Designing a nanobody against a DUF2158 domain-containing protein

The target is a DUF2158 domain-containing protein from Pseudomonadota.

Target sequence: MALLNKPREAQRHVDRWNERYPVGQAVTVRRDNGATITTKTRSPAELLSGHSAVVWLDGISGCYLLNRVTPVTEASS

Starting nanobody, numbered sequentially along the chain: QVQLVESGGGLVQAGGSLRLSCGASGTISNIETMGWYRQASGKQRELVASIFLGSNKNYADSVKGRFTISRDNAKNTVYLQMNSLKPEDTAVYYCKADYLSGARFYSYWGQGTQVTVSS

Backbone model:
């Protein structure tokens, strides 16, 4: 996703995320090694520099690709 | 660590051209995306153009067909060719680099260069 050439698709992902999930949304994050951690968002999703859907996460530096972030929904809480 | 240095701003008459340059210094690493933002007096900073490592480019609608972003990967340098300049292009132009480490982005900004377009 971060390396994709589809900013319209990334913007739609941002818009759908923000319509569904507030700031502070509990999430799991898939790291590069496949491991999963649990945290929460500390920002809305946004289109970083016109290229990638991202979100800032509590306790994590930088911003994460949105496609690595999975919301913990009512079925999981 | 990335440090960005912009150059090429100045005063130009409407219809003219300028070429902005932004060089990245420090540790030479893969900078995933470089781009240009601008901020006119009293307005919020807006994306002007970005270029992906490789070739993909994005432009604001207001500059499409007039501005061209390009990149020299060997020098870690990005350029903005600005043609057919209009007074509404007047702004401070900032270079930005987005570094991707795994699934996380870190961003770095330049100091800005003034572009003034007189009518």
């Amino acid at each position: 996703m971060a390396l994709l050439n589809k900013p319209r698709e990334a913007q739609r992902h941002v818009d759908r995320w923000n319509e569904r999930y507030p700031v502070g949304q509990a999430v799991t994050v898939r790291r590069d090694n496949g491991a999963t951690i649990t945290t929460k968002t500390r920002s809305p999703a946004e289109l970083l520099s016109g290229h990638s859907a991202v979100v800032w996460l509590d306790g994590i530096s930088g911003c994460y690709l949105l496609n690595r972030v999975t919301p913990v929904t009512e079925a999981s809480s | 660590q990335v440090q960005l240095v912009e150059s090429g701003g100045g005063l130009v008459q409407a219809g003219g051209s300028l070429r902005l340059s932004c060089g990245a210094s420090g540790t030479i690493s893969n900078i995933e995306t470089m781009g240009w933002y601008r901020q006119a007096s009293g307005k919020q900073r807006e994306l002007v153009a970005s270029i992906f490592l490789g070739s993909n480019k994005n432009y604001a609608d207001s500059v499409k067909g007039r501005f061209t972003i390009s990149r020299d990967n060997a020098k870690n340098t990005v350029y903005l060719q600005m043609n057919s300049l209009k007074p509404e292009d007047t702004a401070v132009y900032y270079c930005k680099a987005d570094y991707l480490s795994g699934a996380r982005f870190y961003s770095y900004w330049g100091q800005g260069t003034q572009v003034t377009v007189s009518s």

All structures here are computer models, and their effects on binding are predicted rather than measured.

The first variant combines D98Q and Y106S in CDR3, and it is predicted to diminish binding sharply. In the starting design, D98 lies against the target's L48 and hydrogen bonds to S49 and H51, while Y106 hydrogen bonds to target S61 and covers S61 and G62. The variant cannot be placed reliably on the target. Losing the carboxylate, the ring or both could be responsible, and the starting design remains the current lead.

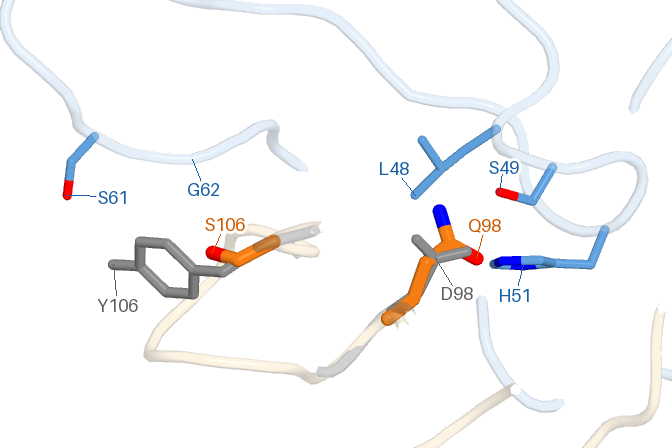
D98Q and Y106S laid onto the earlier pose near target L48, S49, H51, S61 and G62, with old side chains gray, new ones orange and target residues blue. These views use one predicted model apiece and draw its polar contacts as dashes; the description keeps to bonds found in a majority of the models.

Next come F52Y and N56K in CDR2, with R104T in CDR3. The predicted effect is negative. F52 had rested against target H51, N56 had no stable partner, and R104 had run along target I60, C63 and Y64 while hydrogen bonding to the S61 backbone. The new pose is too uncertain to show which change matters, and none is kept.

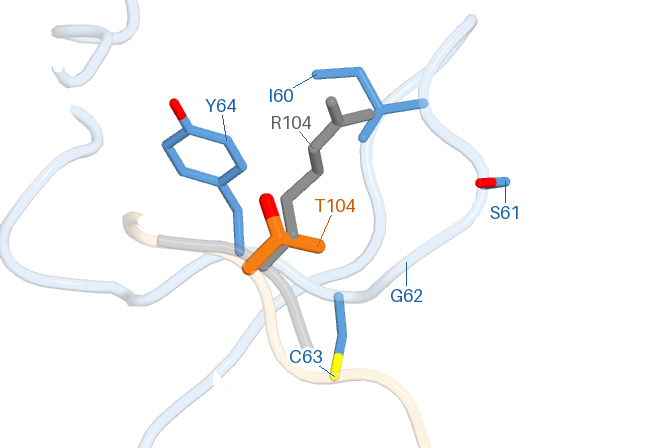
R104T beside target I60, S61, C63 and Y64.

A variant with N56L, L100I and Y106R is predicted to diminish binding greatly. Again the model finds no dependable pose. Of the three original residues, only Y106 held a steady contact, so the loss of its ring over target S61 and G62 is a reasonable suspect. The current lead stands.

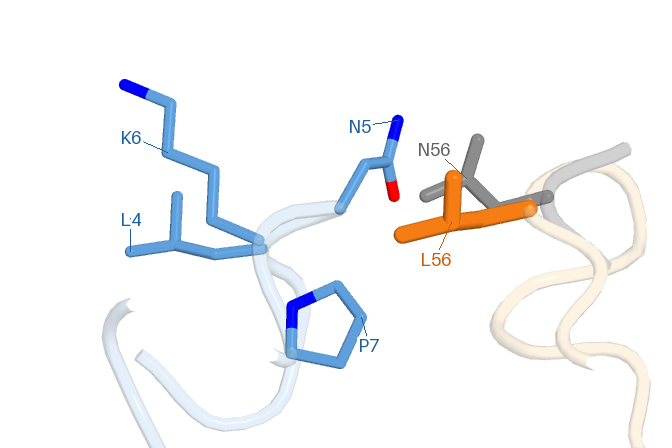
N56L laid onto the earlier pose near target L4, N5, K6 and P7.

With S50G and N58M in CDR2, predicted binding is essentially unchanged. Binder position 50 has no lasting contact either way. The methionine reaches target G50, and the nanobody's T33 gains a hydrogen bond to target H51, but these additions bring no clear benefit and the mutations are dropped.

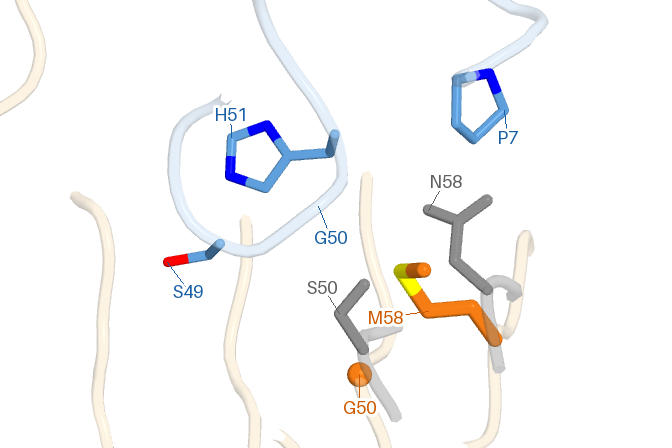
N58M and S50G near target S49, G50 and H51.

Changing CDR3 with G102N, Y106F and S107G has a neutral predicted effect. N102 settles against target D32, which the glycine only grazed, and G107 gives up a faint contact with target L48. F106 still covers target S61 and G62 without the hydrogen bond, suggesting that the ring matters more than the hydroxyl. The starting design is retained.

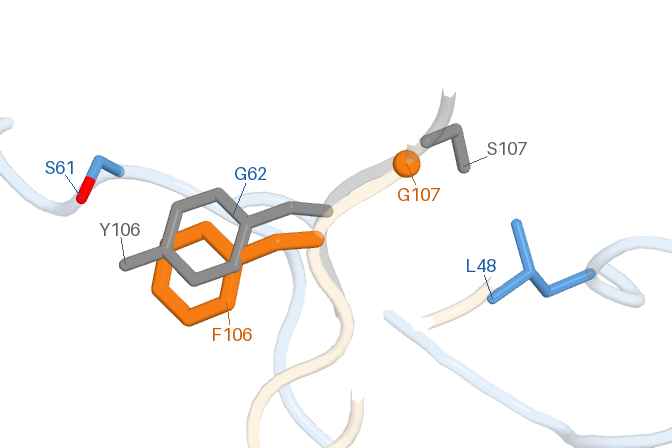
Y106F and S107G near target L48, S61 and G62.

The pair G102D and A103G is predicted to boost binding. Where glycine hardly met the target, D102 forms salt bridges with R31 and R68 and makes hydrogen bonds involving the D32 backbone and R68. The two arginines plausibly outweigh the like charge of target D32 nearby. G103 loses the alanine's contacts with target Y64 and R68 but keeps the backbone hydrogen bond to L65, and binder R104 gains contact with target G62. The new charge pairing is an attractive explanation, though neither mutation is tested alone. This variant becomes the current lead.

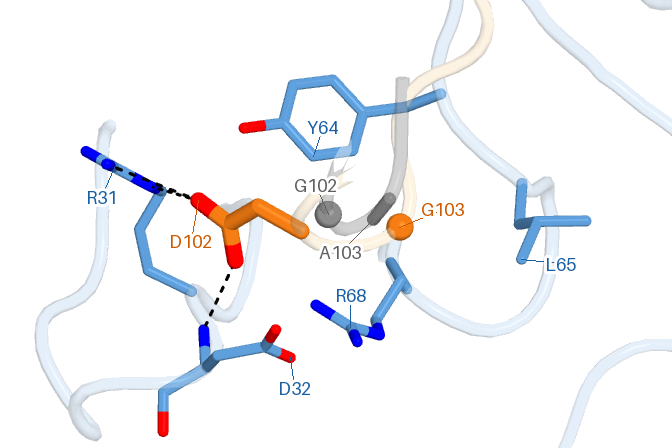
G102D and A103G among target R31, D32, Y64, L65 and R68.

E32K and T33Y in CDR1 come next, together with Y106F. The predicted effect is strongly positive. Binder K32 lies against target L4, which the glutamate only brushed, and Y33 spans target S49 and H51 where threonine reached just H51. F106 sits firmly over target S61 and G62, where the tyrosine's contact had become marginal.

Elsewhere, R104 gains a hydrogen bond to target S61 and trades contact with G62 for C63, while D102 loses its backbone hydrogen bond to target R68 and F105 loses touch with V54. Since Y106F appeared earlier in a neutral variant, broader coverage by CDR1 may be the main gain. All three mutations join the current lead.

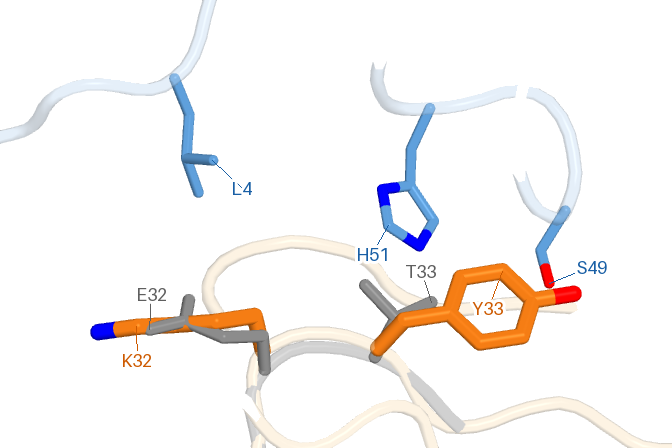
T33Y and E32K against target L4, S49 and H51.

Combining Y33D, D102G and S107I is predicted to diminish binding. D33 keeps contact with target H51 but not S49, and G102 gives up the salt bridge to target R31 and the hydrogen bond to the D32 backbone. Binder K32 also leaves target L4, and R104 loses a hydrogen bond to S61. I107 does reach target L48 and W56, apparently too little to compensate. The current lead is unchanged.

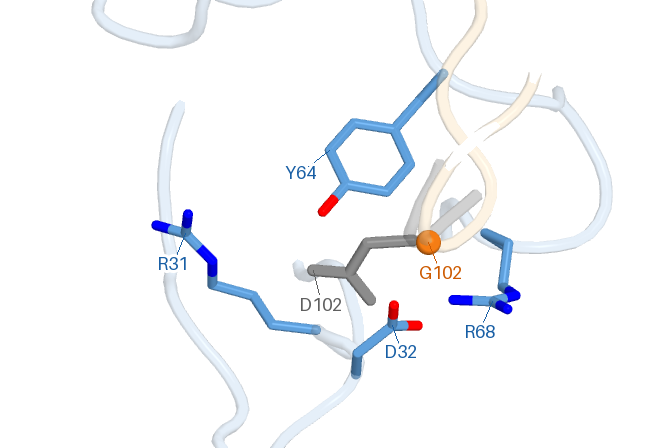
D102G near target R31, D32, Y64 and R68.

For L100R, R104L and F105I, the predicted effect is strongly negative. In the current lead, F105 nestles among target L4, L48, H51, S52 and L65. Isoleucine preserves the backbone hydrogen bond to C63, but of those neighbors it reaches only L48 and L65, so it probably underfills a site suited to a broad ring. L104 cannot make the arginine's hydrogen bonds to target S61, and R100 only skims L65, which the leucine had lain against. The variant is set aside.

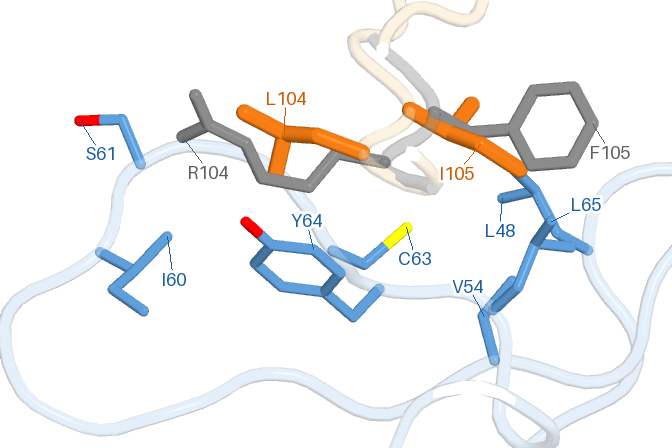
F105I and R104L near target L48, I60, S61, C63, Y64 and L65.

I28T and S29D in CDR1, along with N56D in CDR2, are predicted to boost binding. Positions 28 and 29 have no stable target contact before or after, and position 56 just brushes target P7 in both models. The contacts do not explain this result. The added negative charge or a shift in loop shape might contribute, but that is conjecture. All three mutations are carried into the current lead.

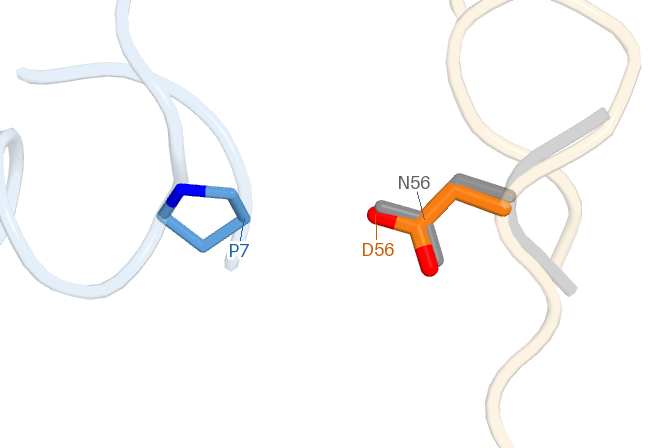
N56D near target P7.

A large drop in predicted binding follows L100V, F105D and F106N. No trustworthy pose emerges. L100 had touched target L4 and L65, F105 had filled the site beside them, and F106 had covered target S61 and G62. Replacing both rings with small polar groups removes much of the loop's nonpolar surface, and an aspartate would be costly to bury among the target's leucines. These mutations go no further.

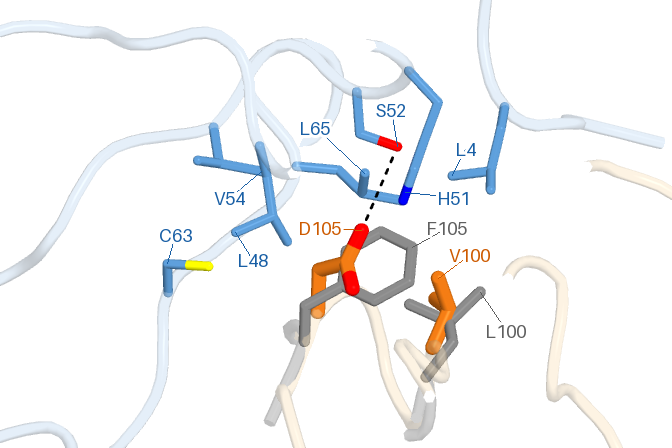
F105D and L100V near target L4, L48, H51, S52 and L65.

G103S with R104S leaves predicted binding about where it was. S103 keeps the backbone hydrogen bond to target L65, adds a hydrogen bond to D32 and touches Y64. S104 retains the bond to the target S61 backbone and meets G62, but gives up the arginine's contacts with I60, C63 and Y64. Gains and losses may cancel, and the arginine appears replaceable in this setting. The current lead keeps G103 and R104.

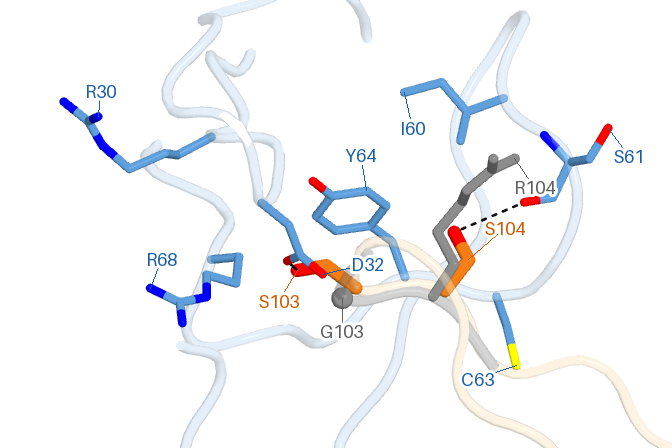
G103S and R104S near target D32, I60, S61, C63 and Y64.

The predicted effect of F52L with G103E is negative. E103 forms salt bridges with target R31 and R68, but it also comes close to the negatively charged D32, and the backbone hydrogen bond to L65 disappears. L52 keeps target H51 while losing L4. Binder K32 and L100 also come away from L4, and L100 from L65. The new salt bridges seem not to repay this loosening, and neither mutation is adopted.

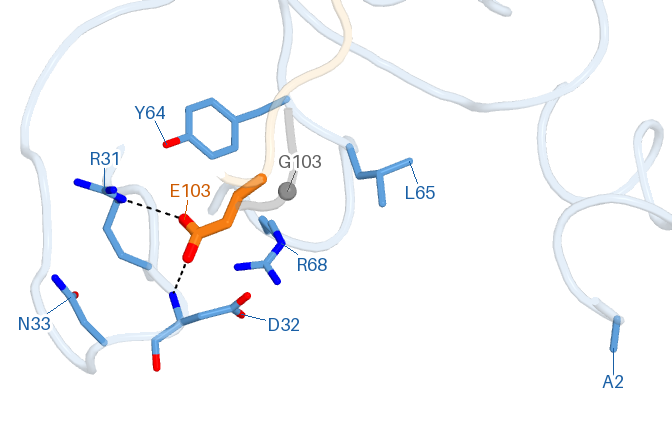
G103E among target R31, D32, Y64, L65 and R68.

Together, Y33F, L53W and K96T are predicted to diminish binding substantially. F33 touches target S49 and H51 just as tyrosine did. However, T96 loses the lysine's hydrogen bond to S49, and W53 finds no steady partner where leucine had grazed target L4. Binder K32, F52 and L100 all lose L4 as well. The lost bond and the release of L4 are plausible causes, and the current lead stays.

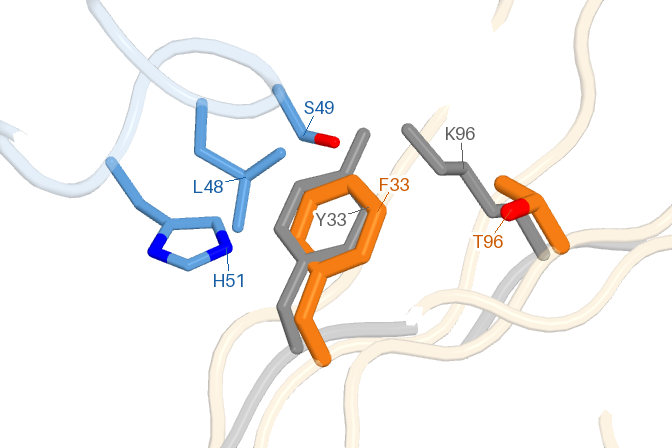
Y33F and K96T beside target L48, S49 and H51.

Introducing F52I, D102R and F106G has a strongly negative predicted effect. The pose is unreliable, so only the old contacts offer clues. Arginine at 102 would put a positive charge where aspartate paired with target R31. The other mutations remove the rings that met target L4 and H51, and S61 and G62. None is retained.

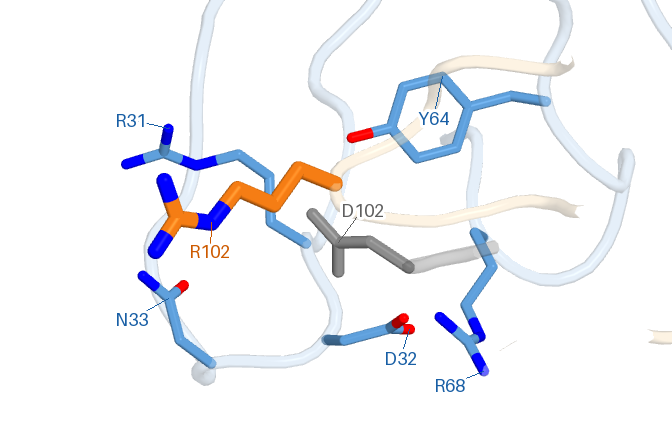
D102R near target R31, D32, Y64 and R68.

Y33N, G103N and R104N are predicted to diminish binding by a wide margin. N33 reaches target H51 but not S49, although framework residue Y37 picks up a hydrogen bond to S49. N103 keeps the backbone bond to target L65 and adds hydrogen bonds to Y64 and the R30 backbone. N104 still bonds to the S61 backbone but loses I60 and C63, and binder L100 leaves target L65. Because serines at 103 and 104 were tolerated, losing the ring at 33 is a likely contributor, though the other asparagines may also fit poorly. The variant is not kept.

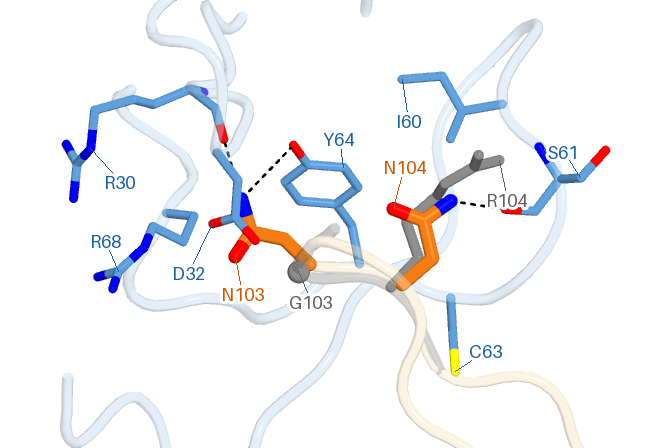
G103N and R104N near target R30, I60, S61, C63, Y64 and R68.

The best design overall is the current lead, with I28T, S29D, E32K, T33Y, N56D, G102D, A103G and Y106F. Its interface is modelled with confidence, and it is predicted to bind far better than the starting nanobody.

Final sequence: QVQLVESGGGLVQAGGSLRLSCGASGTTDNIKYMGWYRQASGKQRELVASIFLGSDKNYADSVKGRFTISRDNAKNTVYLQMNSLKPEDTAVYYCKADYLSDGRFFSYWGQGTQVTVSS

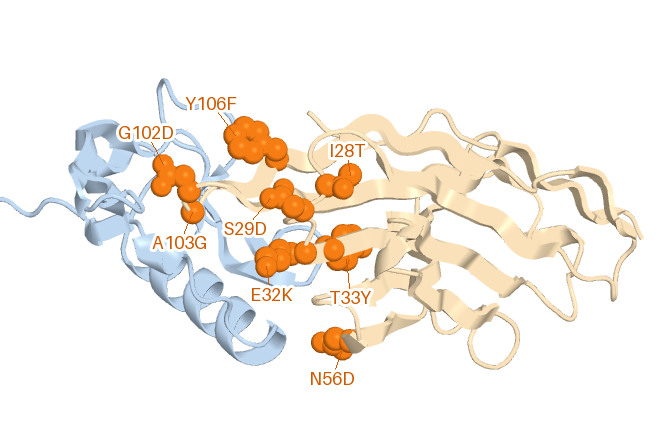
The final complex, with the target pale blue, the nanobody pale orange and side chains that differ from the start shown as orange spheres.

The predictions favor a CDR3 whose backbone pairs with target C63 and L65, through binder positions 105 and 103. They favor phenylalanine at 105 to fill the site among target L4, L48, H51, S52 and L65, an aromatic ring at 106 over S61 and G62, and aspartate at 102 facing R31. Glycine or serine suits 103, while 104 appears best served by arginine or serine hydrogen bonding to the S61 backbone. Around target S49 and H51, the preferred designs combine a tyrosine at 33 with hydrogen bonds from K96 and D98, and they hold target L4 with K32, F52 and L100.

Most mutations were tested in groups, so these preferences are inferences. With that caveat, the predictions argue against removing the rings at 33, 52, 105 and 106, shortening K96, neutralizing D98, placing a positive charge at 102, or adding polar contacts at the expense of the backbone pairing and the hold on target L4.